Designing a nanobody against a RelE/ParE family toxin

Target, a type II toxin-antitoxin system RelE/ParE family toxin: MYSLEVERSCEAVIRKRCKKNKVLREALEKKIKQVLVNPHAFKPLRAPLENTWRVHILGSFVLIYDIDEKRKVVRLLKFAHHDEAYD

Starting nanobody binder, numbered sequentially along the chain: EVQLVESGGGLVQPGGSLRLSCTASGMKFPNNTMGWYRQAPGNQRELAATISSDGSTNYADSVKGRFTISRDKNTVYLQMNSLKPEDTAVYYCHLRLGLGGLSLGEYWGQGTQVTVSS

Computed backbone of the complex, before any changes:
Amino acid sequence: MYSLEVERSCEAVIRKRCKKNKVLREALEKKIKQVLVNPHAFKPLRAPLENTWRVHILGSFVLIYDIDEKRKVVRLLKFAHHDEAYD
Amino acid sequence: EVQLVESGGGLVQPGGSLRLSCTASGMKFPNNTMGWYRQAPGNQRELAATISSDGSTNYADSVKGRFTISRDKNTVYLQMNSLKPEDTAVYYCHLRLGLGGLSLGEYWGQGTQVTVSS
Repeated sequence: MYSLEVERSCEAVIRKRCKKNKVLREALEKKIKQVLVNPHAFKPLRAPLENTWRVHILGSFVLIYDIDEKRKVVRLLKFAHHDEAYD
Repeated sequence: EVQLVESGGGLVQPGGSLRLSCTASGMKFPNNTMGWYRQAPGNQRELAATISSDGSTNYADSVKGRFTISRDKNTVYLQMNSLKPEDTAVYYCHLRLGLGGLSLGEYWGQGTQVTVSS
């Protein structure tokens, strides 16, 4: 199982959006746990975001991360609404 | 990989003291709770004490006033004073991970034996 790091801005968005939304919080918890077990199981992004992956949360949100394989670390880079994630 | 390395257990007489330590390695999480659970033979694993990354502590009633939990970054310490035979158990270091209010899982140490016997 991989260790977890998070970009400061990503953590702030997670905290804000999940604070009073139990359904989103539980869905994100489940998905992050799945990523930590097998981070390569989800859809990789193409250049210029090579070495990044994405996973969908409740159809409305996306979580974007990269993998430091040498350290066995997943780094959460962005949590955003689907319409804004790929700008 | 996340690893929890415990130390400090042993054999002590009633009224004695021990200090347990546990270091978490291989990961960094913004919000976490570290602590100690214990399991005596024939019993379920039960909470002894926890300390969160913000410094908040929680103690089982059975150890309040005798045990003191503290932490320095990713190392947690349990000072156990006035030990009683009923404190005899395997003590497990425990790490619960959080992130932005999420609960993301838990990790366990291998356990260290504490025996309180005359």

All structures and binding effects described here are computed, not measured.

Step 1. True or false: S52T would boost the binder's affinity for the target. Prediction: False; affinity stays about level. Binder position 52, in CDR2, makes no lasting contact with the target as either serine or threonine, so the added methyl group has little to act on. The starting design remains the parent, the best design so far and the basis for the next step.

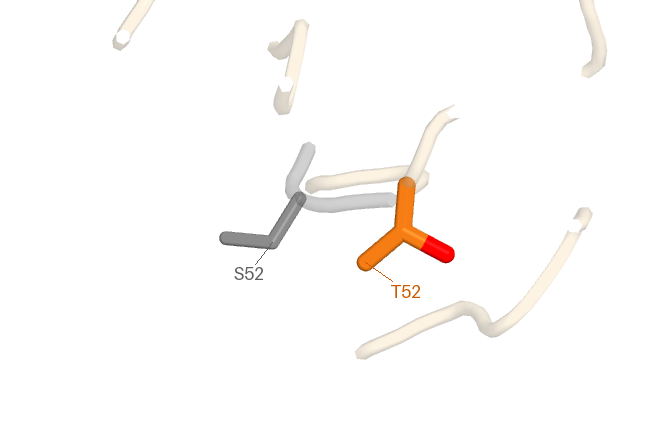
S52T, with no target residue near enough to draw; close-ups show old side chains in gray, new ones in orange and target residues in blue. In every panel, a dashed line is a polar contact in that particular model; the text goes by what most predictions agree on, which may be fewer bonds.

Step 2. Would the S103Y variant be preferred over the parent for engaging the target? Prediction: Yes, it binds better. This CDR3 residue hydrogen bonds to target E29 through its backbone, both before and after the mutation. The new contacts arise elsewhere: binder M27 settles against target M1 and Y2, and binder L99 reaches target L4. The tyrosine may help indirectly by changing how the binder sits. S103Y is carried forward.

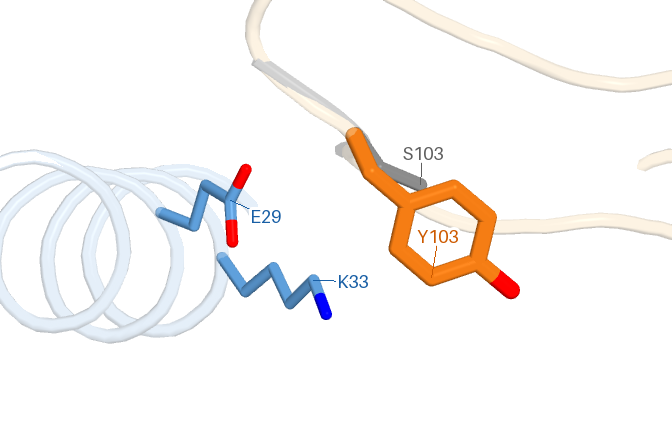
S103Y with target E29 and K33.

Step 3. Would G100W with L102W likely compromise the binder's hold on the target? Prediction: Yes, severely, and no reliable bound arrangement emerges. In the parent's CDR3, the G100 backbone hydrogen bonds to target E11, while L102 nestles among target helix residues I14, C18, R25, L28 and E29. Two bulky indole rings probably overcrowd this region, though their separate effects are unknown. The parent stays.

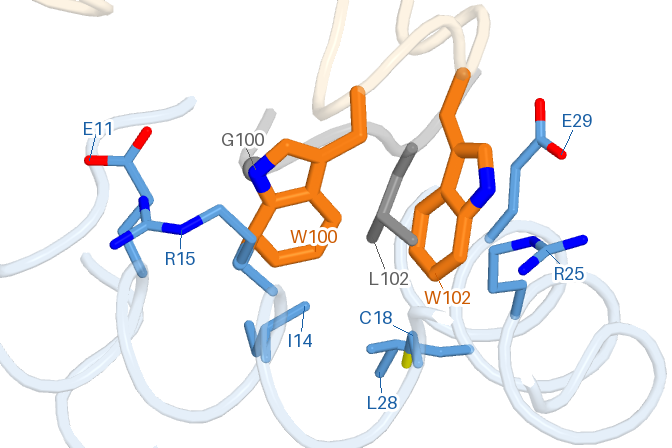
G100W and L102W with target E11, I14, R15, C18, R25, L28 and E29.

Step 4. Would the variant carrying K28H and L102K outcompete the parent for the target? Prediction: No, it would plausibly lose by a wide margin, and its placement is uncertain. Binder K28, in CDR1, uses its backbone to hydrogen bond with target strand residues S3 and L4, which histidine could in principle do too. L102K puts a charge into a largely nonpolar site beside target R25. That makes it the likelier culprit, but neither mutation is tested alone. Both are dropped.

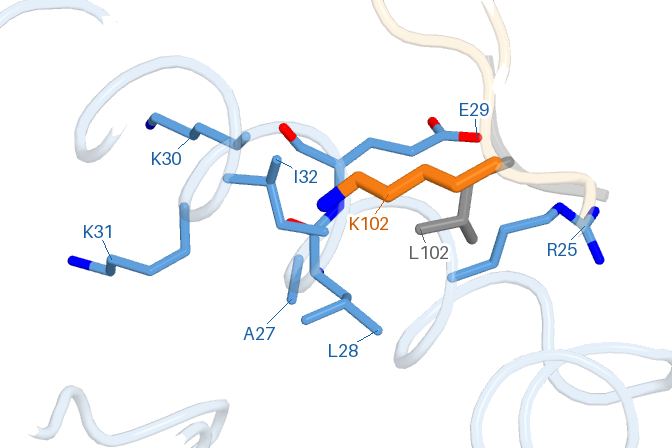
L102K, laid onto the earlier design's pose, with target R25, A27, L28, E29, K30, K31 and I32.

Step 5. How would binding shift if the binder took on G101K? Prediction: It would likely weaken. Binder G101, in CDR3, only grazes target R15 and R25, whereas lysine lies against R25. Some contacts appear elsewhere, including a hydrogen bond from binder N31 to target E11, but binder M27 leaves target M1 and Y2, and binder K28 loses its bond to target S3. A long, positive side chain may be a poor neighbor for these arginines. Glycine is kept.

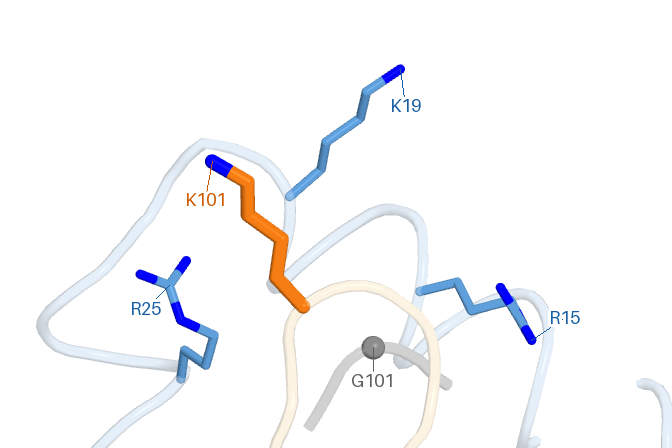
G101K with target R15, K19 and R25.

Step 6. Does L99F with Y107F reduce binding? Prediction: Yes, it reduces it. In CDR3, binder L99 touches target L4, V6 and E11, and phenylalanine extends that reach to I14, I32 and L76. Binder position 107 loses its faint contact with target M1. Meanwhile, binder M27 comes off target M1 and Y2, and the bond from binder K28 to target S3 disappears. The larger ring may displace CDR1, although Y107F could also be responsible. Neither is kept.

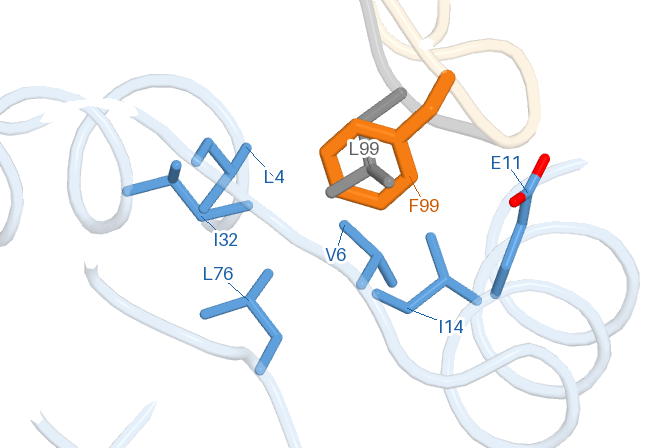
L99F with target L4, V6, E11, I14, I32 and L76.

Step 7. True or false: G101Y would boost affinity for the target. Prediction: False; affinity falls sharply, and the binder finds no dependable position on the target. The parent's glycine sits just at the edge of target R15 and R25. A rigid aromatic ring may not fit there, or may distort the loop between the contacts made by binder G100 and L102. The parent is unchanged.

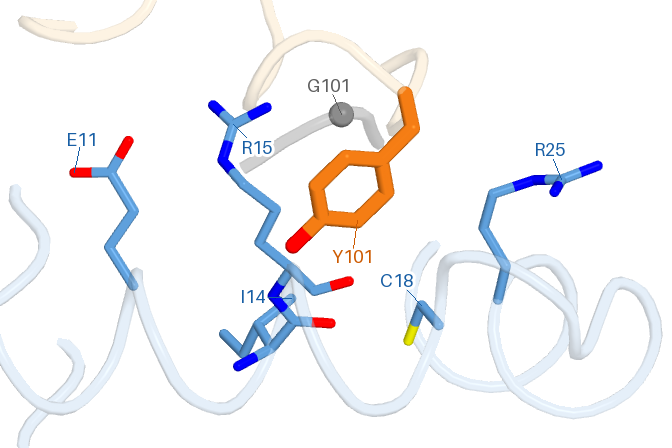
G101Y with target E11, I14, R15, C18 and R25.

Step 8. Would the F29W variant be preferred over the parent? Prediction: No, the parent binds better. Binder F29, in CDR1, rests on target L4 and L36, and tryptophan reaches the same leucines. Binder N31 gains a hydrogen bond to target E11, but binder M27 loses target Y2. Phenylalanine seems already large enough for this nonpolar patch, and it is retained.

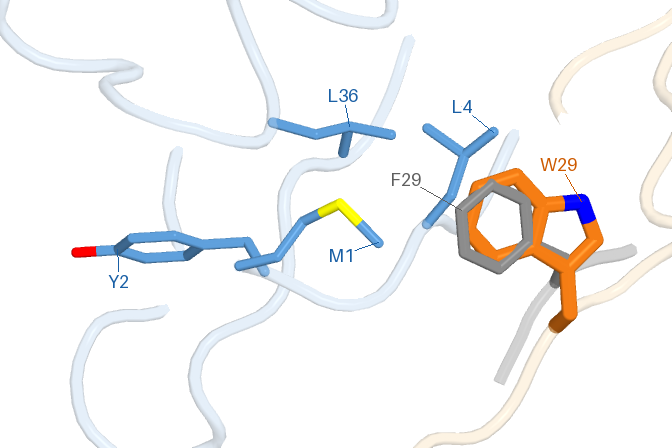
F29W with target M1, Y2, L4 and L36.

Step 9. Would M27Q with N31S likely compromise the binder's hold? Prediction: Unlikely; the hold would probably tighten. Both mutations lie in CDR1. Glutamine keeps methionine's contacts with target M1 and Y2, adds S3, and hydrogen bonds to the M1 backbone. Serine gives up asparagine's glancing contacts with target E11 and R15, and binder P30 gains target E5. An amide that can both pack and hydrogen bond plausibly suits the target's N-terminus, but the gain belongs to the pair. This variant becomes the parent.

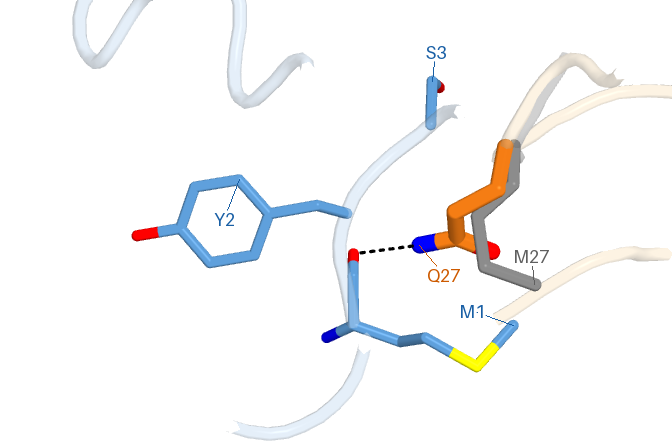
M27Q with target M1, Y2 and S3.

Step 10. Would the Q27R variant outcompete the parent? Prediction: Plausibly not; they look evenly matched. Arginine still lies along target M1 and Y2, but lacks the hydrogen bond to M1 and the contact with S3. Binder L99 also loses target L4. The even result suggests that packing by a long side chain matters more at position 27 than that particular bond. Q27 stays.

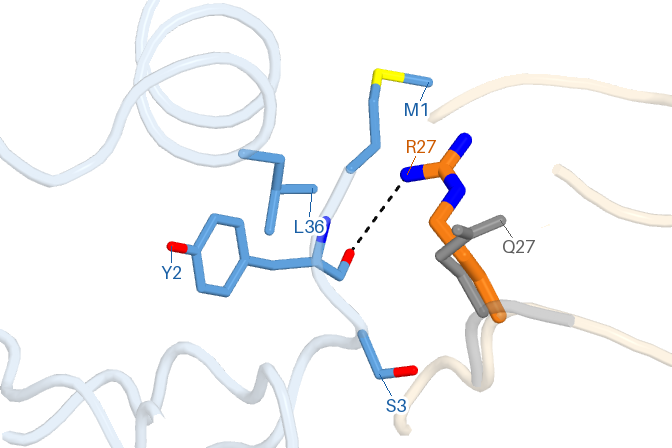
Q27R with target M1, Y2, S3 and L36.

Step 11. How would binding shift if the binder took on L99I? Prediction: It would likely weaken. Isoleucine keeps leucine's contacts with target L4 and V6 but no longer touches E11. The two side chains are equal in size and similarly nonpolar, so shape is the likely cause: branching next to the backbone may fit less well between the target's strand and helix. L99 is retained.

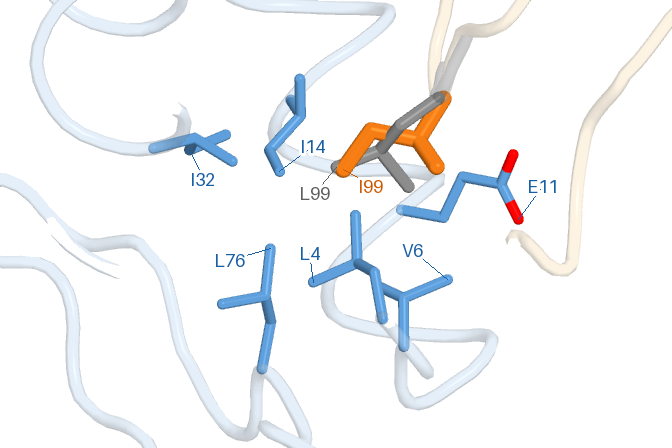
L99I with target L4, V6, E11, I14, I32 and L76.

Step 12. Does L102V reduce binding? Prediction: Yes, it reduces it. Valine still touches target L28 and E29 but falls short of I14, C18 and R25. Elsewhere, binder L99 gains target I14, binder Q27 moves its hydrogen bond from target M1 to Y2 and leaves S3, and binder P30 loses target E5. The shorter side chain probably underfills the pocket between the target helices, so leucine stays.

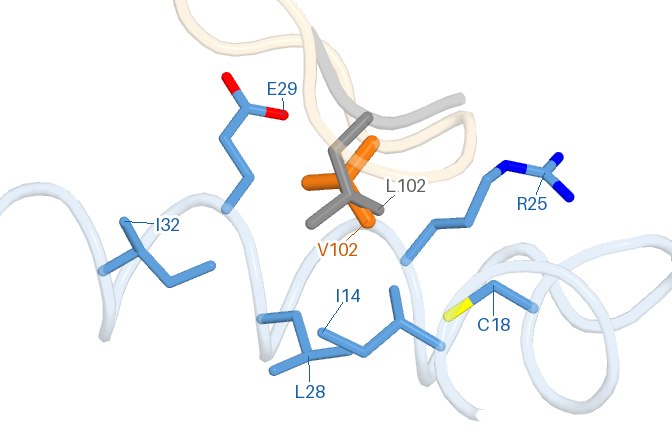
L102V with target I14, C18, R25, L28, E29 and I32.

Step 13. True or false: F29W with L102F would boost affinity. Prediction: False; affinity drops steeply, with no trustworthy model of the complex. The mutations enlarge both the binder residue on target L4 and L36 and the one in the helical pocket. F29W alone gave a smaller predicted loss on an earlier parent, which hints that phenylalanine at 102 adds to the damage. Both are discarded.

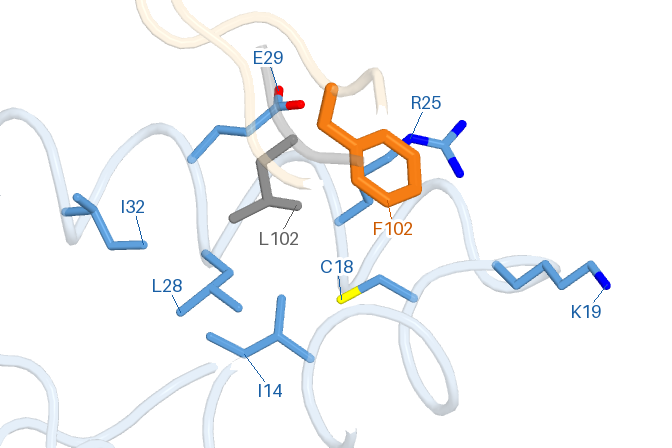
L102F, laid onto the earlier design's pose, with target I14, C18, K19, R25, L28, E29 and I32.

Step 14. Would the L97V variant be preferred over the parent? Prediction: Yes, it binds better. Neither leucine nor valine at this CDR3 position makes steady contact with the target. Binder Q27 shifts its hydrogen bond from the backbone of target M1 to that of Y2 and leaves S3. These contacts do not explain the gain; valine may influence the loop's shape. L97V is carried forward.

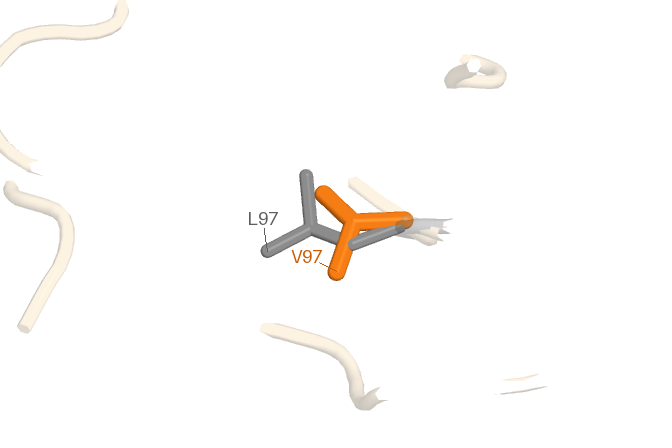
L97V, with no target residue close enough to draw.

Step 15. Would G101N likely compromise the binder's hold? Prediction: Unlikely; the hold probably stays about the same. Asparagine brushes target I14, C18, K19 and E29 as well as R15 and R25, but engages none firmly, and binder G100 loses its hydrogen bond to target E11. Position 101 apparently tolerates a small neutral side chain better than lysine or tyrosine. With no clear gain, glycine remains.

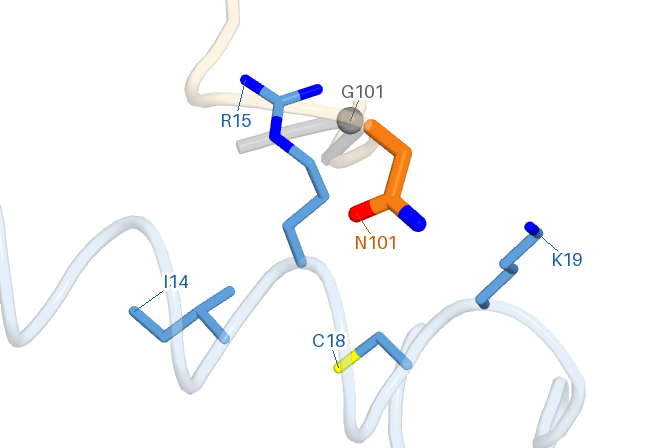
G101N with target I14, R15, C18 and K19.

Step 16. Would the G100L variant outcompete the parent? Prediction: No, it would plausibly lose badly. Leucine lies against target E11 and R15, but the backbone hydrogen bond to E11 vanishes, and binder P30 loses target E5. Step 15 lost the same bond at little predicted cost, so the likelier problem is nonpolar bulk beside charged residues, or the loss of glycine's backbone freedom. G100 is kept.

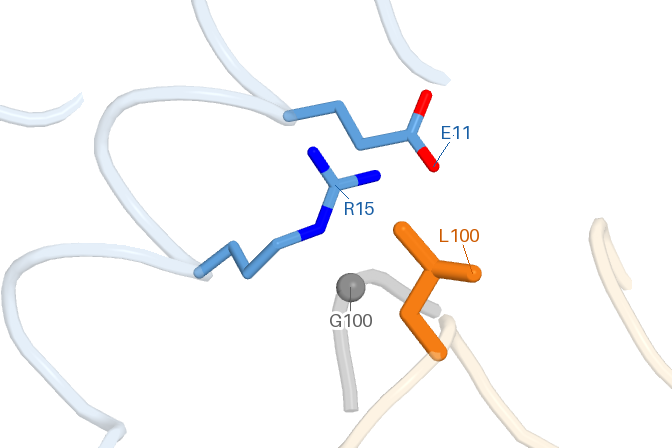
G100L with target E11 and R15.

Step 17. How would binding shift if the binder took on L99G and L104D? Prediction: It would likely weaken greatly, and no convincing binding mode is found. In the parent's CDR3, L99 now contacts target L4, V6, I14 and L76, while L104 covers target E29, I32 and K33. Glycine removes one nonpolar anchor, and aspartate replaces the other with a negative charge near E29. Either could account for the loss, and neither is adopted.

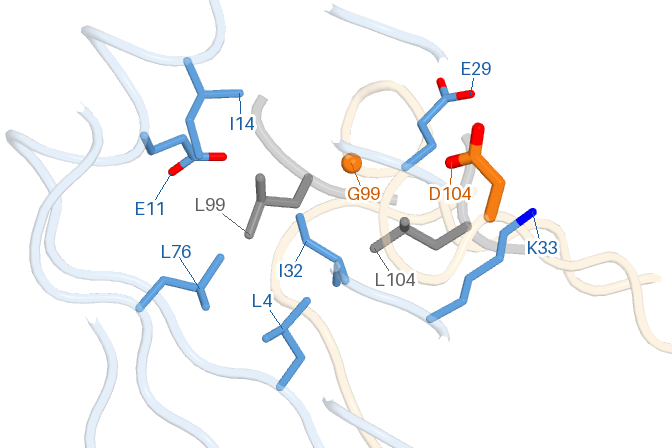
L99G and L104D, laid onto the earlier design's pose, with target L4, E11, I14, E29, I32, K33 and L76.

Step 18. Does Q27N with Y103E reduce binding? Prediction: Yes, it reduces it greatly. Asparagine loses glutamine's packing on target M1 and Y2 and its bond to the Y2 backbone. Binder K28 loses its hydrogen bonds to target S3 and L4, and binder P30 leaves L4. Glutamate at 103 keeps the backbone bond to target E29 but brings a like charge close to it. A shortened reach at 27, repulsion at 103, or both may be responsible. The parent stands.

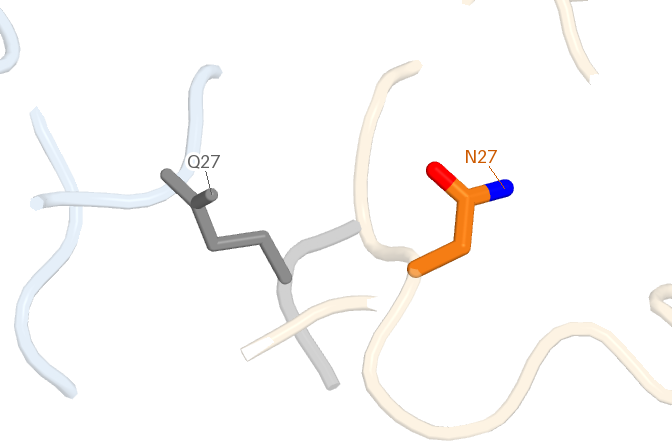
Q27N, with the old binder laid onto the new pose and no target residue close enough to draw.

The best design is the variant from step 14, which carries M27Q, N31S, L97V and S103Y. It is predicted to bind far better than the starting design, with a confidently modelled interface.

Final binder: EVQLVESGGGLVQPGGSLRLSCTASGQKFPSNTMGWYRQAPGNQRELAATISSDGSTNYADSVKGRFTISRDKNTVYLQMNSLKPEDTAVYYCHLRVGLGGLYLGEYWGQGTQVTVSS

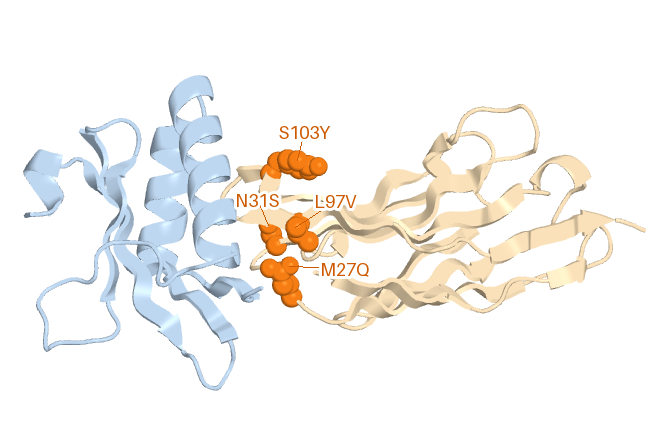
The whole final complex, with the target in pale blue, the binder in pale orange and side chains that differ from the start as orange spheres.

The predictions favor a binder that holds the target's N-terminal strand with CDR1 and its helices with CDR3. In CDR1, they favor a long side chain such as glutamine or arginine at 27, lying on target M1 and Y2. The K28 backbone bonds to target S3 and L4, F29 covers target L4 and L36, and P30 rests on target L4, E5 and V6.

In CDR3, they favor leucine at 99 against target L4, V6, I14 and L76, at 102 in the helical pocket, and at 104 over target E29, I32 and K33. Glycine suits 100, beside target E11, and glycine or asparagine suits 101. Tyrosine at 103 and valine at 97 appear to help indirectly.

The predictions disfavor tryptophan at 29, isoleucine at 99, valine at 102, and large side chains at 100 or 101. Paired mutations also caution against aromatics at 99 or 102, charges at 102 or 104, glutamate at 103, and shortening 27 or 99. On this target, a close fit appears to matter more than added bulk.